# Side-chain replacements in an antibody Fv against the antitoxin HicB

The site considered here on the bacterial antitoxin HicB poses a problem of mixed chemistry. Flexible, well-hydrated arginines lie near tryptophan, leucine and proline side chains and exposed backbone groups. A binder must cover the nonpolar surface while compensating the polar groups for the water they lose. All structures here are models, and the binding effects estimated from them have not been tested by experiment.

Target sequence: MNIAYSYTVEPQPEGGYLVQFVDLEEAFTEGETLEQAAFLAAEVLTGVLALRLERGEDVPPPSPAEGRPVAVPDAPVQAALLVRFAQQGKPLSELARAMGTSWPAAQRLTRPGNPTLKQLERAAAALGKRLVLALE

Starting Fv: VH: QVQLVQSGAEVKKPGASVKVSCKASGYTFTGFLMEWVRQAPRQGLEWMGEIEPKLGSARLNQKFKDRVTMTRDTSTSTVYMELSSLRSEDTAVYYCARLNPGGGMEYWGQGTLVTVSS VL: DIVMTQTPLSLSVTPGQPASISCRSSQSLDSFNGIIDLYWYLHKPGQPPQLLIYEASNRASGVPDRFSGSGSGTDFTLKISRVEAEDVGVYYCMQGDARSSTFGGGTKVEIK

Predicted structure:
Amino acid sequence: MNIAYSYTVEPQPEGGYLVQFVDLEEAFTEGETLEQAAFLAAEVLTGVLALRLERGEDVPPPSPAEGRPVAVPDAPVQAALLVRFAQQGKPLSELARAMGTSWPAAQRLTRPGNPTLKQLERAAAALGKRLVLALE
Amino acid sequence: QVQLVQSGAEVKKPGASVKVSCKASGYTFTGFLMEWVRQAPRQGLEWMGEIEPKLGSARLNQKFKDRVTMTRDTSTSTVYMELSSLRSEDTAVYYCARLNPGGGMEYWGQGTLVTVSS
Amino acid sequence: DIVMTQTPLSLSVTPGQPASISCRSSQSLDSFNGIIDLYWYLHKPGQPPQLLIYEASNRASGVPDRFSGSGSGTDFTLKISRVEAEDVGVYYCMQGDARSSTFGGGTKVEIK
Repeated sequence: MNIAYSYTVEPQPEGGYLVQFVDLEEAFTEGETLEQAAFLAAEVLTGVLALRLERGEDVPPPSPAEGRPVAVPDAPVQAALLVRFAQQGKPLSELARAMGTSWPAAQRLTRPGNPTLKQLERAAAALGKRLVLALE
Repeated sequence: QVQLVQSGAEVKKPGASVKVSCKASGYTFTGFLMEWVRQAPRQGLEWMGEIEPKLGSARLNQKFKDRVTMTRDTSTSTVYMELSSLRSEDTAVYYCARLNPGGGMEYWGQGTLVTVSS
Repeated sequence: DIVMTQTPLSLSVTPGQPASISCRSSQSLDSFNGIIDLYWYLHKPGQPPQLLIYEASNRASGVPDRFSGSGSGTDFTLKISRVEAEDVGVYYCMQGDARSSTFGGGTKVEIK
């Protein structure tokens, strides 16, 4: 699963571009150029997703982009969302047991943080998944 | 603001059961684990267990597992701890507490005194 | 279960002086990711317990910087650089492993 959220970009009459994320109503920003708008889109996406995750709120999986531009959140948010989406409603206690770790350590993996690669790999295996890393 | 409000004090006879409630507000109830901790008179803190409100699953201290049940009602944002077959040594203040995402119990209920006496 | 042993059992401290509380676990609390599931609480008379330190060394929100936690493996310390009257109470360490959480026996801190 790729953690990439699509957004609309609307040119403004006075100049600049309005960004609105399709899946996240509070995720919007604007930039003076398309390049700045894309940069600020990734920044606001990270902030909105991080806040929802820290509050324990639901995060919808990305809808199909359908030709729209996409943004990717920072790696701590990506890691948290990968675990959260792979968990698919399983209890946190099951994740902790399958990983052989504490409940706090398992819970941290569902929130933005800086886990080790080995921890992410163990979490993926515990969830019946395989961790695959890519640079794009 | 995060608040945890517990039910009032109770007096019980040995062999009875008690059910303590803990109503949460100010946060997404299903997003955090809820802990139960007690303190008997002149004793230290004792962890009783925890519940995952989203799914209702619980992890219980082995000392209590045959006598304690933890449940929740997501429509009222309330967790419950029921302790059965009460004994005099179960006289204690019972606390609920929310577990932080990084661990640790930052937010606590006010406590519920349960007195078990003949 | 992991046994948590606190020393001393009590402290009587002159206001403004430092205090130090030790907590030892029967098993290492180190983990592969470097996170230590060790916590410190203060239980003041008439109040619920208050989280002071999480993950061995991080101060909880609103906790004064005169409180600091340290340690790894099996040996942990809570330090109060200058004890104030509001610091009176019983201090507990706690570990939160996968099976069950365990509190230490407590350390009572009093003003002399």

Binder residues carry the prefix VH or VL, and residues without one belong to HicB. Numbering runs sequentially along each chain. Each round modifies the baseline, the best design up to that point.

## Round 1: VH E52D + VL D37E

VH E52D + VL D37E reduces predicted binding. In the baseline, VH E52 lies against P91 and L92 and hydrogen-bonds to the L92 backbone, while VL D37 hydrogen-bonds to S102 and forms a salt bridge with R108. The variant cannot be placed reliably, but both charges are conserved, which suggests that length matters at one or both positions.

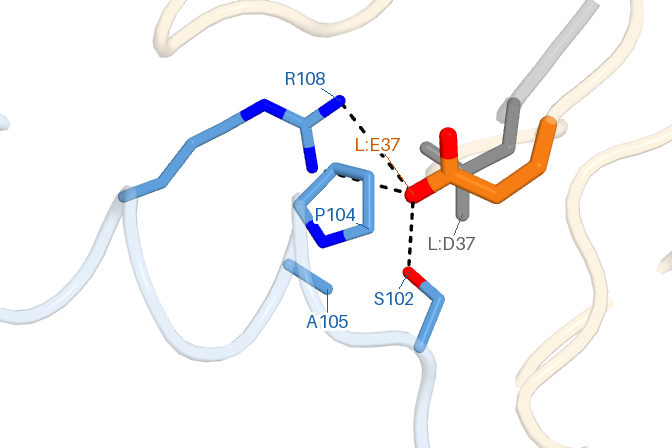
VL D37E near S102, P104, A105 and R108, with the old side chain in gray, the new one in orange and target residues in blue. Here and below, any dashes link polar atoms that lie close in one sampled model; the text goes by what most predictions agree on, which may be fewer bonds.

## Round 2: VH E52M

VH E52M is predicted to bind much more weakly. Its pose is uncertain, but methionine lacks the carboxylate that bonds to the L92 backbone, and nonpolar contact alone is probably a poor substitute.

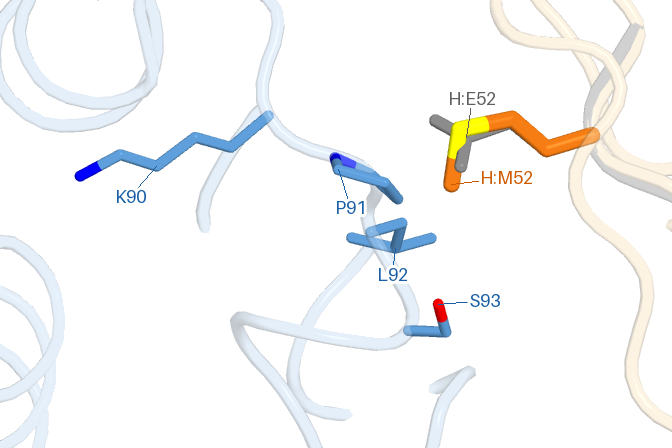
VH E52M, laid onto the baseline pose, beside K90, P91, L92 and S93.

## Round 3: VH F32H + VL D37Y

With VH F32H + VL D37Y, the modelled interaction gets far weaker. The phenyl ring resting on R55 becomes smaller and more polar, and the acid paired with R108 becomes bulky and neutral. Either could be costly, and no dependable structure shows which.

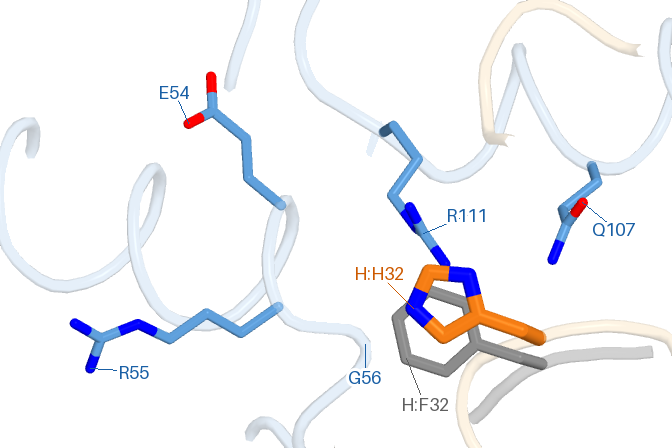
VH F32H with E54, R55, G56, Q107 and R111.

## Round 4: VH L33I + VL D37Y

VH L33I + VL D37Y is a poorer predicted binder. VH L33 normally covers L92 and W103, where isoleucine, branching nearer the backbone, may fit less well. The tyrosine again removes a charged partner of R108. The new contacts are unresolved.

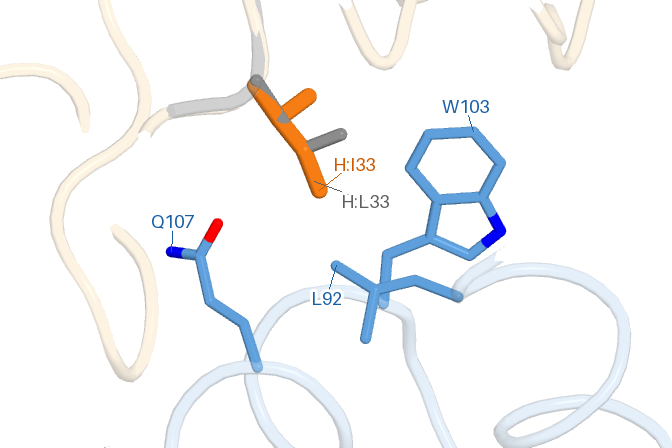
VH L33I beside L92, W103 and Q107.

## Round 5: VH F32L

VH F32L is predicted to diminish binding. No convincing pose emerges, but leucine is also hydrophobic, so the flat aromatic face may be what suits R55. The starting Fv remains the baseline.

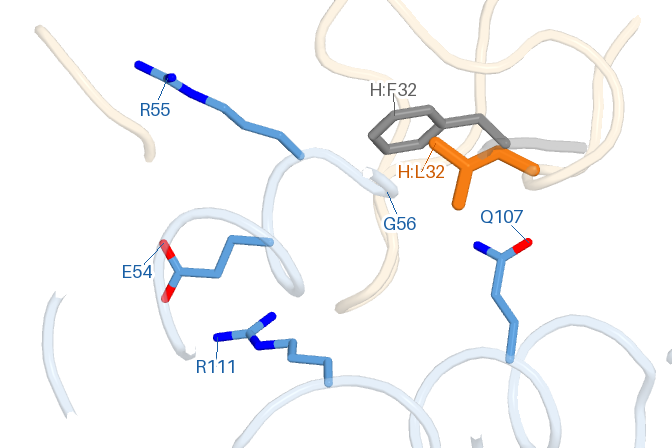
VH F32L with R55 and nearby E54, G56, Q107 and R111.

## Round 6: VH L55H + VL N33D

VH L55H + VL N33D is predicted to bind more tightly and becomes the baseline. VH H55 keeps the leucine's packing on K90 and P91, reaches G89, and adds hydrogen bonds to the G89 and K90 backbone, which a leucine side chain cannot make. VL D33 stays against Q119, now bonding to it through backbone, and gains a salt bridge with R108. Neighbouring VL F32 picks up M99, T101 and Q119. The two contributions cannot be separated.

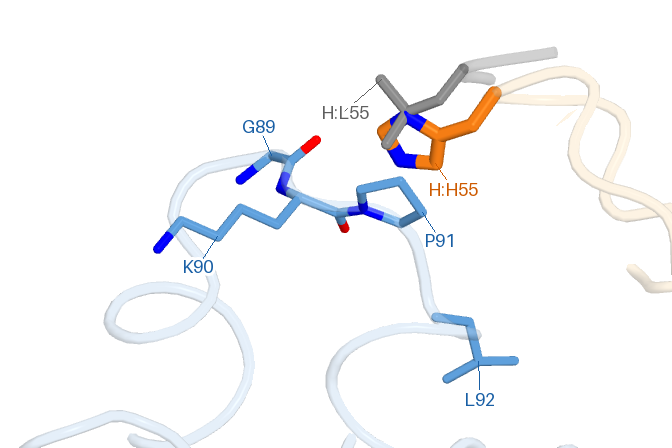
VH L55H alongside G89, K90, P91 and L92.

## Round 7: VL G96T

Predicted binding is improved by VL G96T, which is carried forward. The glycine in CDR-L3 only grazes S102, whereas threonine rests on P104. Covering the proline ring plausibly outweighs the packing lost by VH H55 on G89 and by VL F32 on M99 and T101.

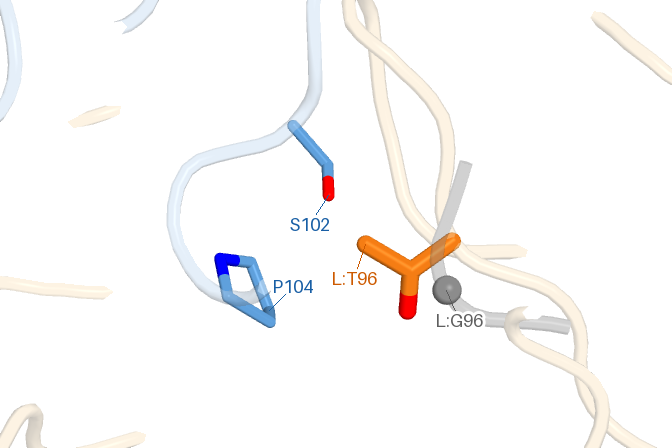
VL G96T near S102 and P104.

## Round 8: VH G31Q + VH E52L

VH G31Q + VH E52L sharply reduces predicted binding. Leucine, like methionine earlier, cannot supply the side-chain bond to the L92 backbone. Glutamine adds bulk where VH G31 makes a backbone hydrogen bond with R111. Without a trustworthy pose, both explanations are tentative.

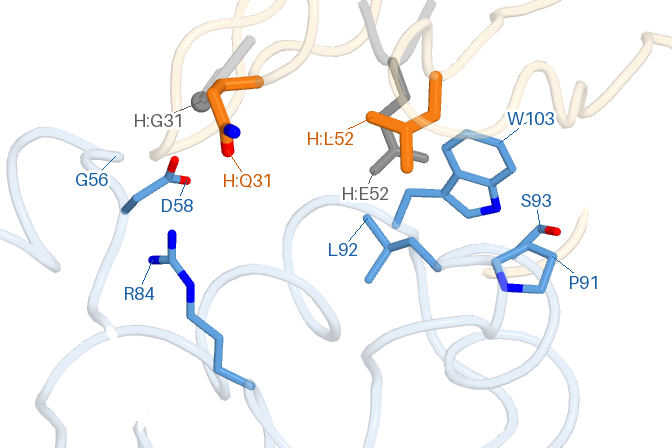
VH G31Q + VH E52L with G56, D58, R84, P91, L92, S93 and W103.

## Round 9: VH N100R + VL F32D

VH N100R + VL F32D is predicted to boost binding greatly, and both replacements enter the baseline. In CDR-L1, VL D32 exchanges aromatic packing on Q119 and R122 for a salt bridge with R122. VH R100, like the asparagine before it, only brushes Q107, although nearby VH G102 regains a backbone hydrogen bond with R108. Charge pairing is an attractive explanation, but the CDR-H3 replacement may also contribute.

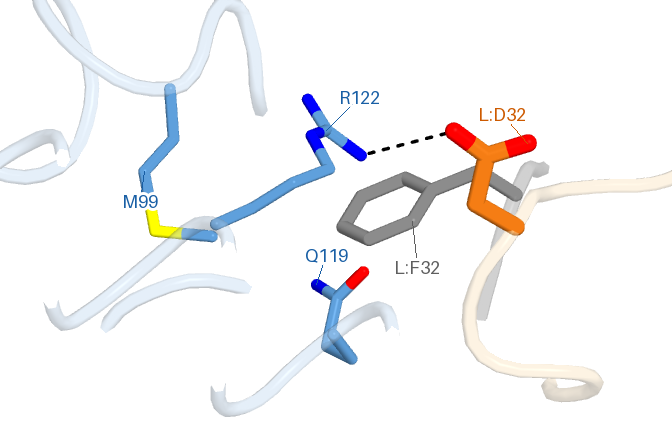
VL F32D beside M99, Q119 and R122.

## Round 10: VH F32H + VH I51P

VH F32H + VH I51P is a much poorer predicted binder. Histidine gives up the packing on R55 for glancing contact with E54, R55 and Q107. Proline loses the isoleucine's marginal contact with W103, and VH S57 also leaves that ring, perhaps because proline distorts CDR-H2.

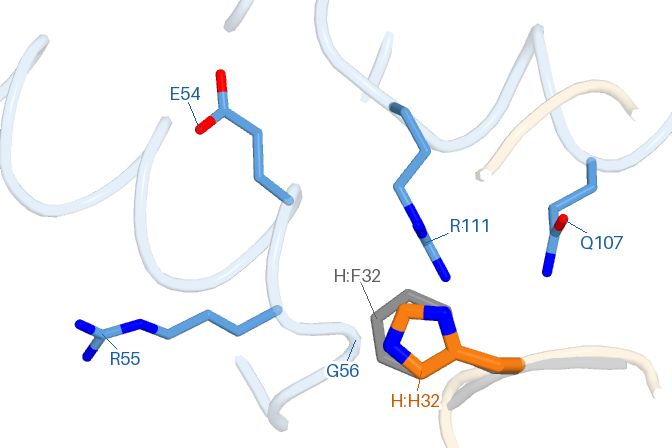
VH F32H among E54, R55, G56, Q107 and R111.

## Round 11: VH R100Y

The modelled interaction gets weaker with VH R100Y. Arginine hardly reaches Q107 and tyrosine makes no lasting target contact, while VH T28 gains a hydrogen bond to the R55 backbone. These contacts do not explain the loss.

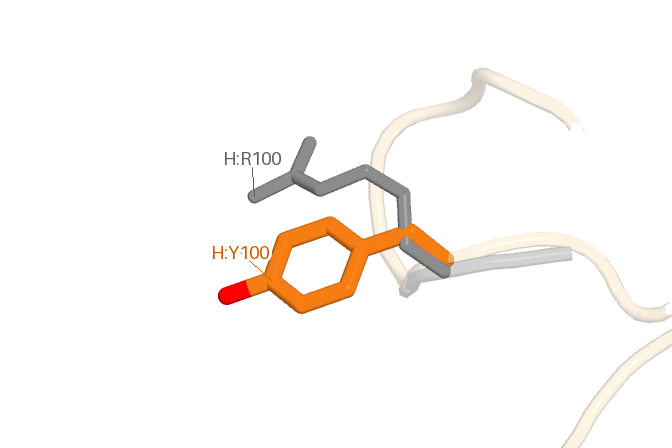
VH R100Y, with no target residue close enough to be drawn.

## Round 12: VH F32E + VH K54N

VH F32E + VH K54N is predicted to bind more weakly. Glutamate trades packing on R55 for a salt bridge with R111, and asparagine loses the lysine's faint contact with D58. VH E52 gains packing on P91, and VH G102 a backbone bond with Q107. These additions apparently fail to repay the loss of the ring, the lysine or both.

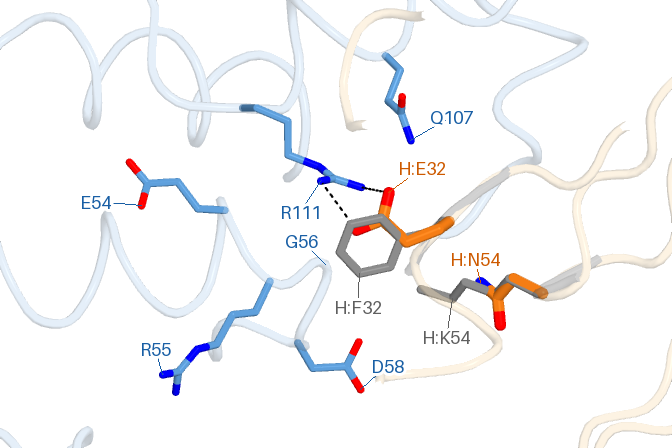
VH F32E + VH K54N with E54, R55, G56, D58, Q107 and R111.

## Round 13: VH F32Y + VH E52D

Predicted binding is reduced by VH F32Y + VH E52D. Tyrosine stays on R55 and adds a hydrogen bond to the E54 backbone. Aspartate retains W103 but neither bonds to nor packs against L92, and VH S57 loses W103. The shortened acid is the likelier cause, though it is not tested alone.

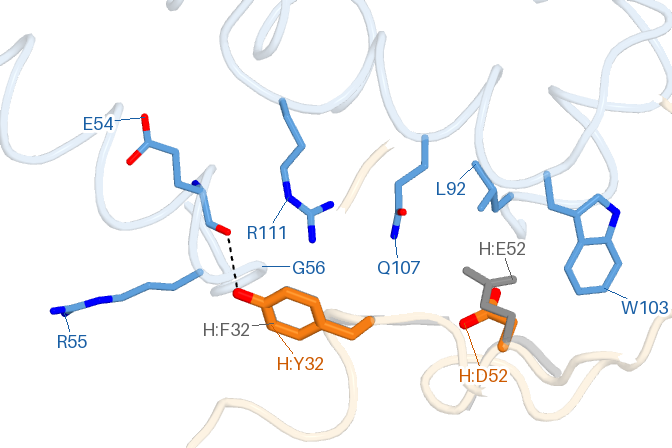
VH F32Y + VH E52D with target residues including E54, R55, L92 and W103.

## Round 14: VL D33Q

VL D33Q leaves predicted binding essentially unchanged, and the baseline keeps aspartate. Glutamine still lies against Q119 and replaces the salt bridge to R108 with a hydrogen bond, while VH T28 gains a bond to the R55 backbone. A neutral polar partner seems sufficient here, possibly because VL D37 already pairs with R108.

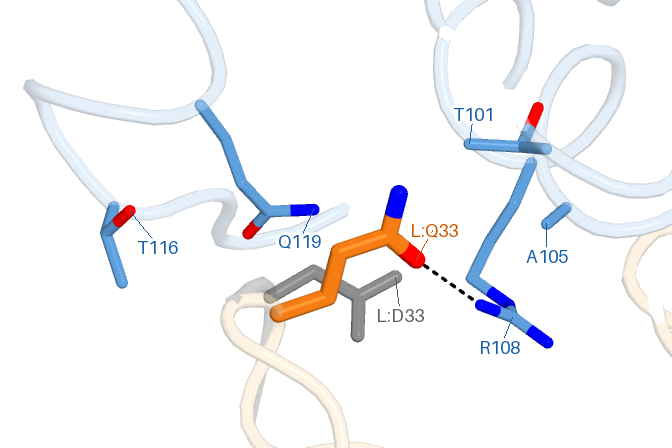
VL D33Q near T101, A105, R108, T116 and Q119.

## Round 15: VH F32I + VH S57H

VH F32I + VH S57H is predicted to diminish binding severely. Isoleucine only skims R55 and Q107, again suggesting the value of the phenyl ring. Histidine exchanges the serine's contact with W103 for packing on P91 and a hydrogen bond to S93. Nearby, VH K54 gains a salt bridge with D58 and VH H55 loses K90, so the changes in CDR-H2 may share the blame.

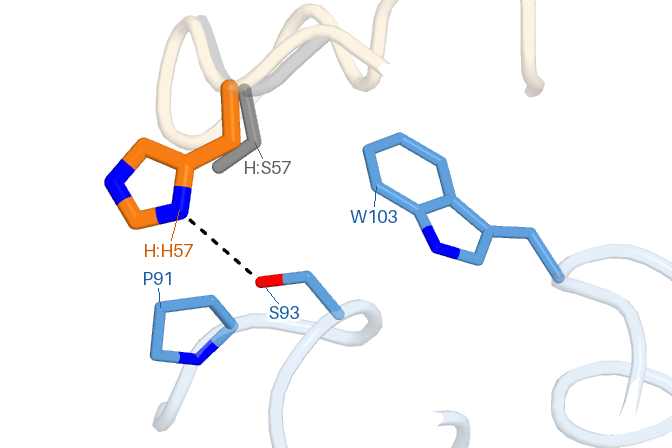
VH S57H beside P91, S93 and W103.

## Round 16: VH G31E + VH G102L

With VH G31E + VH G102L, the Fv is predicted to bind far more weakly. VH E31 touches G56 and keeps the backbone bond with R111 but loses that with Q107, which now bonds to VH L33. VH L102 packs against R108 in place of the glycine's backbone bond. VL D33 loses its salt bridge to R108, VL I35 its packing there, and VH H55 its contact with K90. Leucine may be crowding R108 away from its other partners.

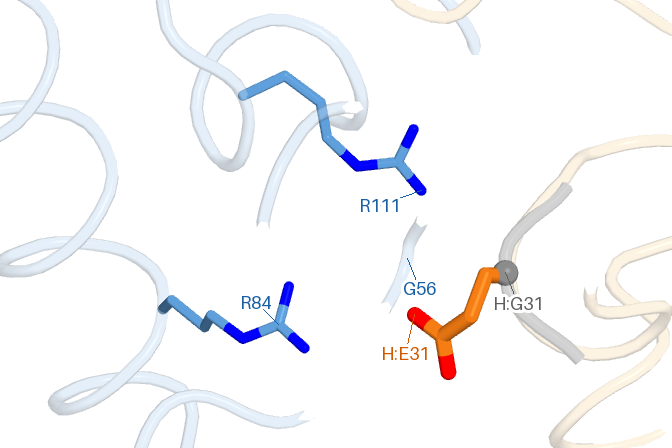
VH G31E near G56, R84 and R111.

## Round 17: VH L33F + VH E52D

VH L33F + VH E52D weakens the modelled interaction. Phenylalanine keeps the leucine's contacts with L92, W103 and Q107 but loses P104. As in round 13, aspartate falls short of L92 and VH S57 leaves W103. A salt bridge from VH K54 to D58 and a backbone bond between VH G102 and Q107 evidently do not compensate.

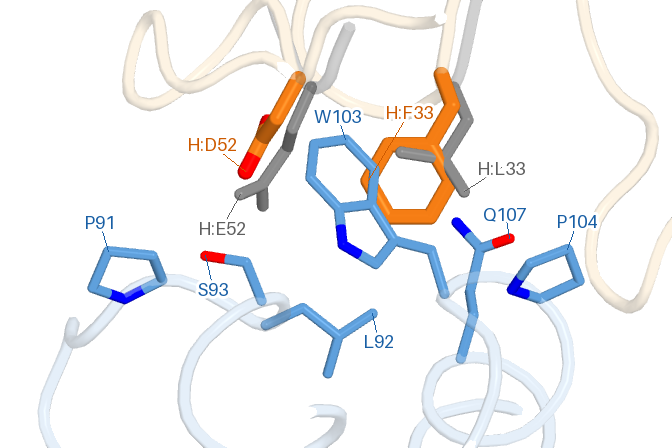
VH L33F + VH E52D with P91, L92, S93, W103, P104 and Q107.

## VH L55H + VH N100R + VL F32D + VL N33D + VL G96T

The best design of the series combines the replacements of rounds 6, 7 and 9. It is predicted to bind far more tightly than the starting Fv, and its interface is modelled with confidence.

Its sequence: VH: QVQLVQSGAEVKKPGASVKVSCKASGYTFTGFLMEWVRQAPRQGLEWMGEIEPKHGSARLNQKFKDRVTMTRDTSTSTVYMELSSLRSEDTAVYYCARLRPGGGMEYWGQGTLVTVSS VL: DIVMTQTPLSLSVTPGQPASISCRSSQSLDSDDGIIDLYWYLHKPGQPPQLLIYEASNRASGVPDRFSGSGSGTDFTLKISRVEAEDVGVYYCMQTDARSSTFGGGTKVEIK

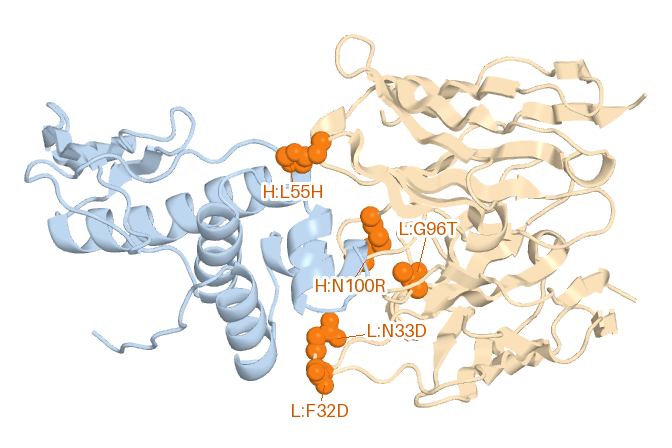
The whole complex, with HicB in pale blue, the Fv in pale orange and the side chains that differ from the start as orange spheres.

On the VL side, the predictions favor a polar, acidic CDR-L1 facing the target's arginines, with VL D32 on R122 and VL D37 on R108. VL position 33 accepts either aspartate or glutamine, and threonine at VL position 96 usefully covers P104.

On the VH side, they favor VH F32 against R55, VH L33 on the nonpolar patch of L92, W103 and P104, and VH E52, whose carboxylate reaches the L92 backbone. VH H55 suits the loop from G89 to P91, although it is tested only in a pair. Arginine is preferred to tyrosine at VH position 100, for reasons the contacts leave open.

The predictions argue most directly against methionine at VH position 52 and leucine at VH position 32. Paired replacements also caution against shortening VH E52, enlarging VL D37, placing proline at VH position 51 and adding bulk at VH G31 and VH G102. An extra salt bridge is no guarantee of better predicted binding when existing packing or backbone bonds are lost along the way.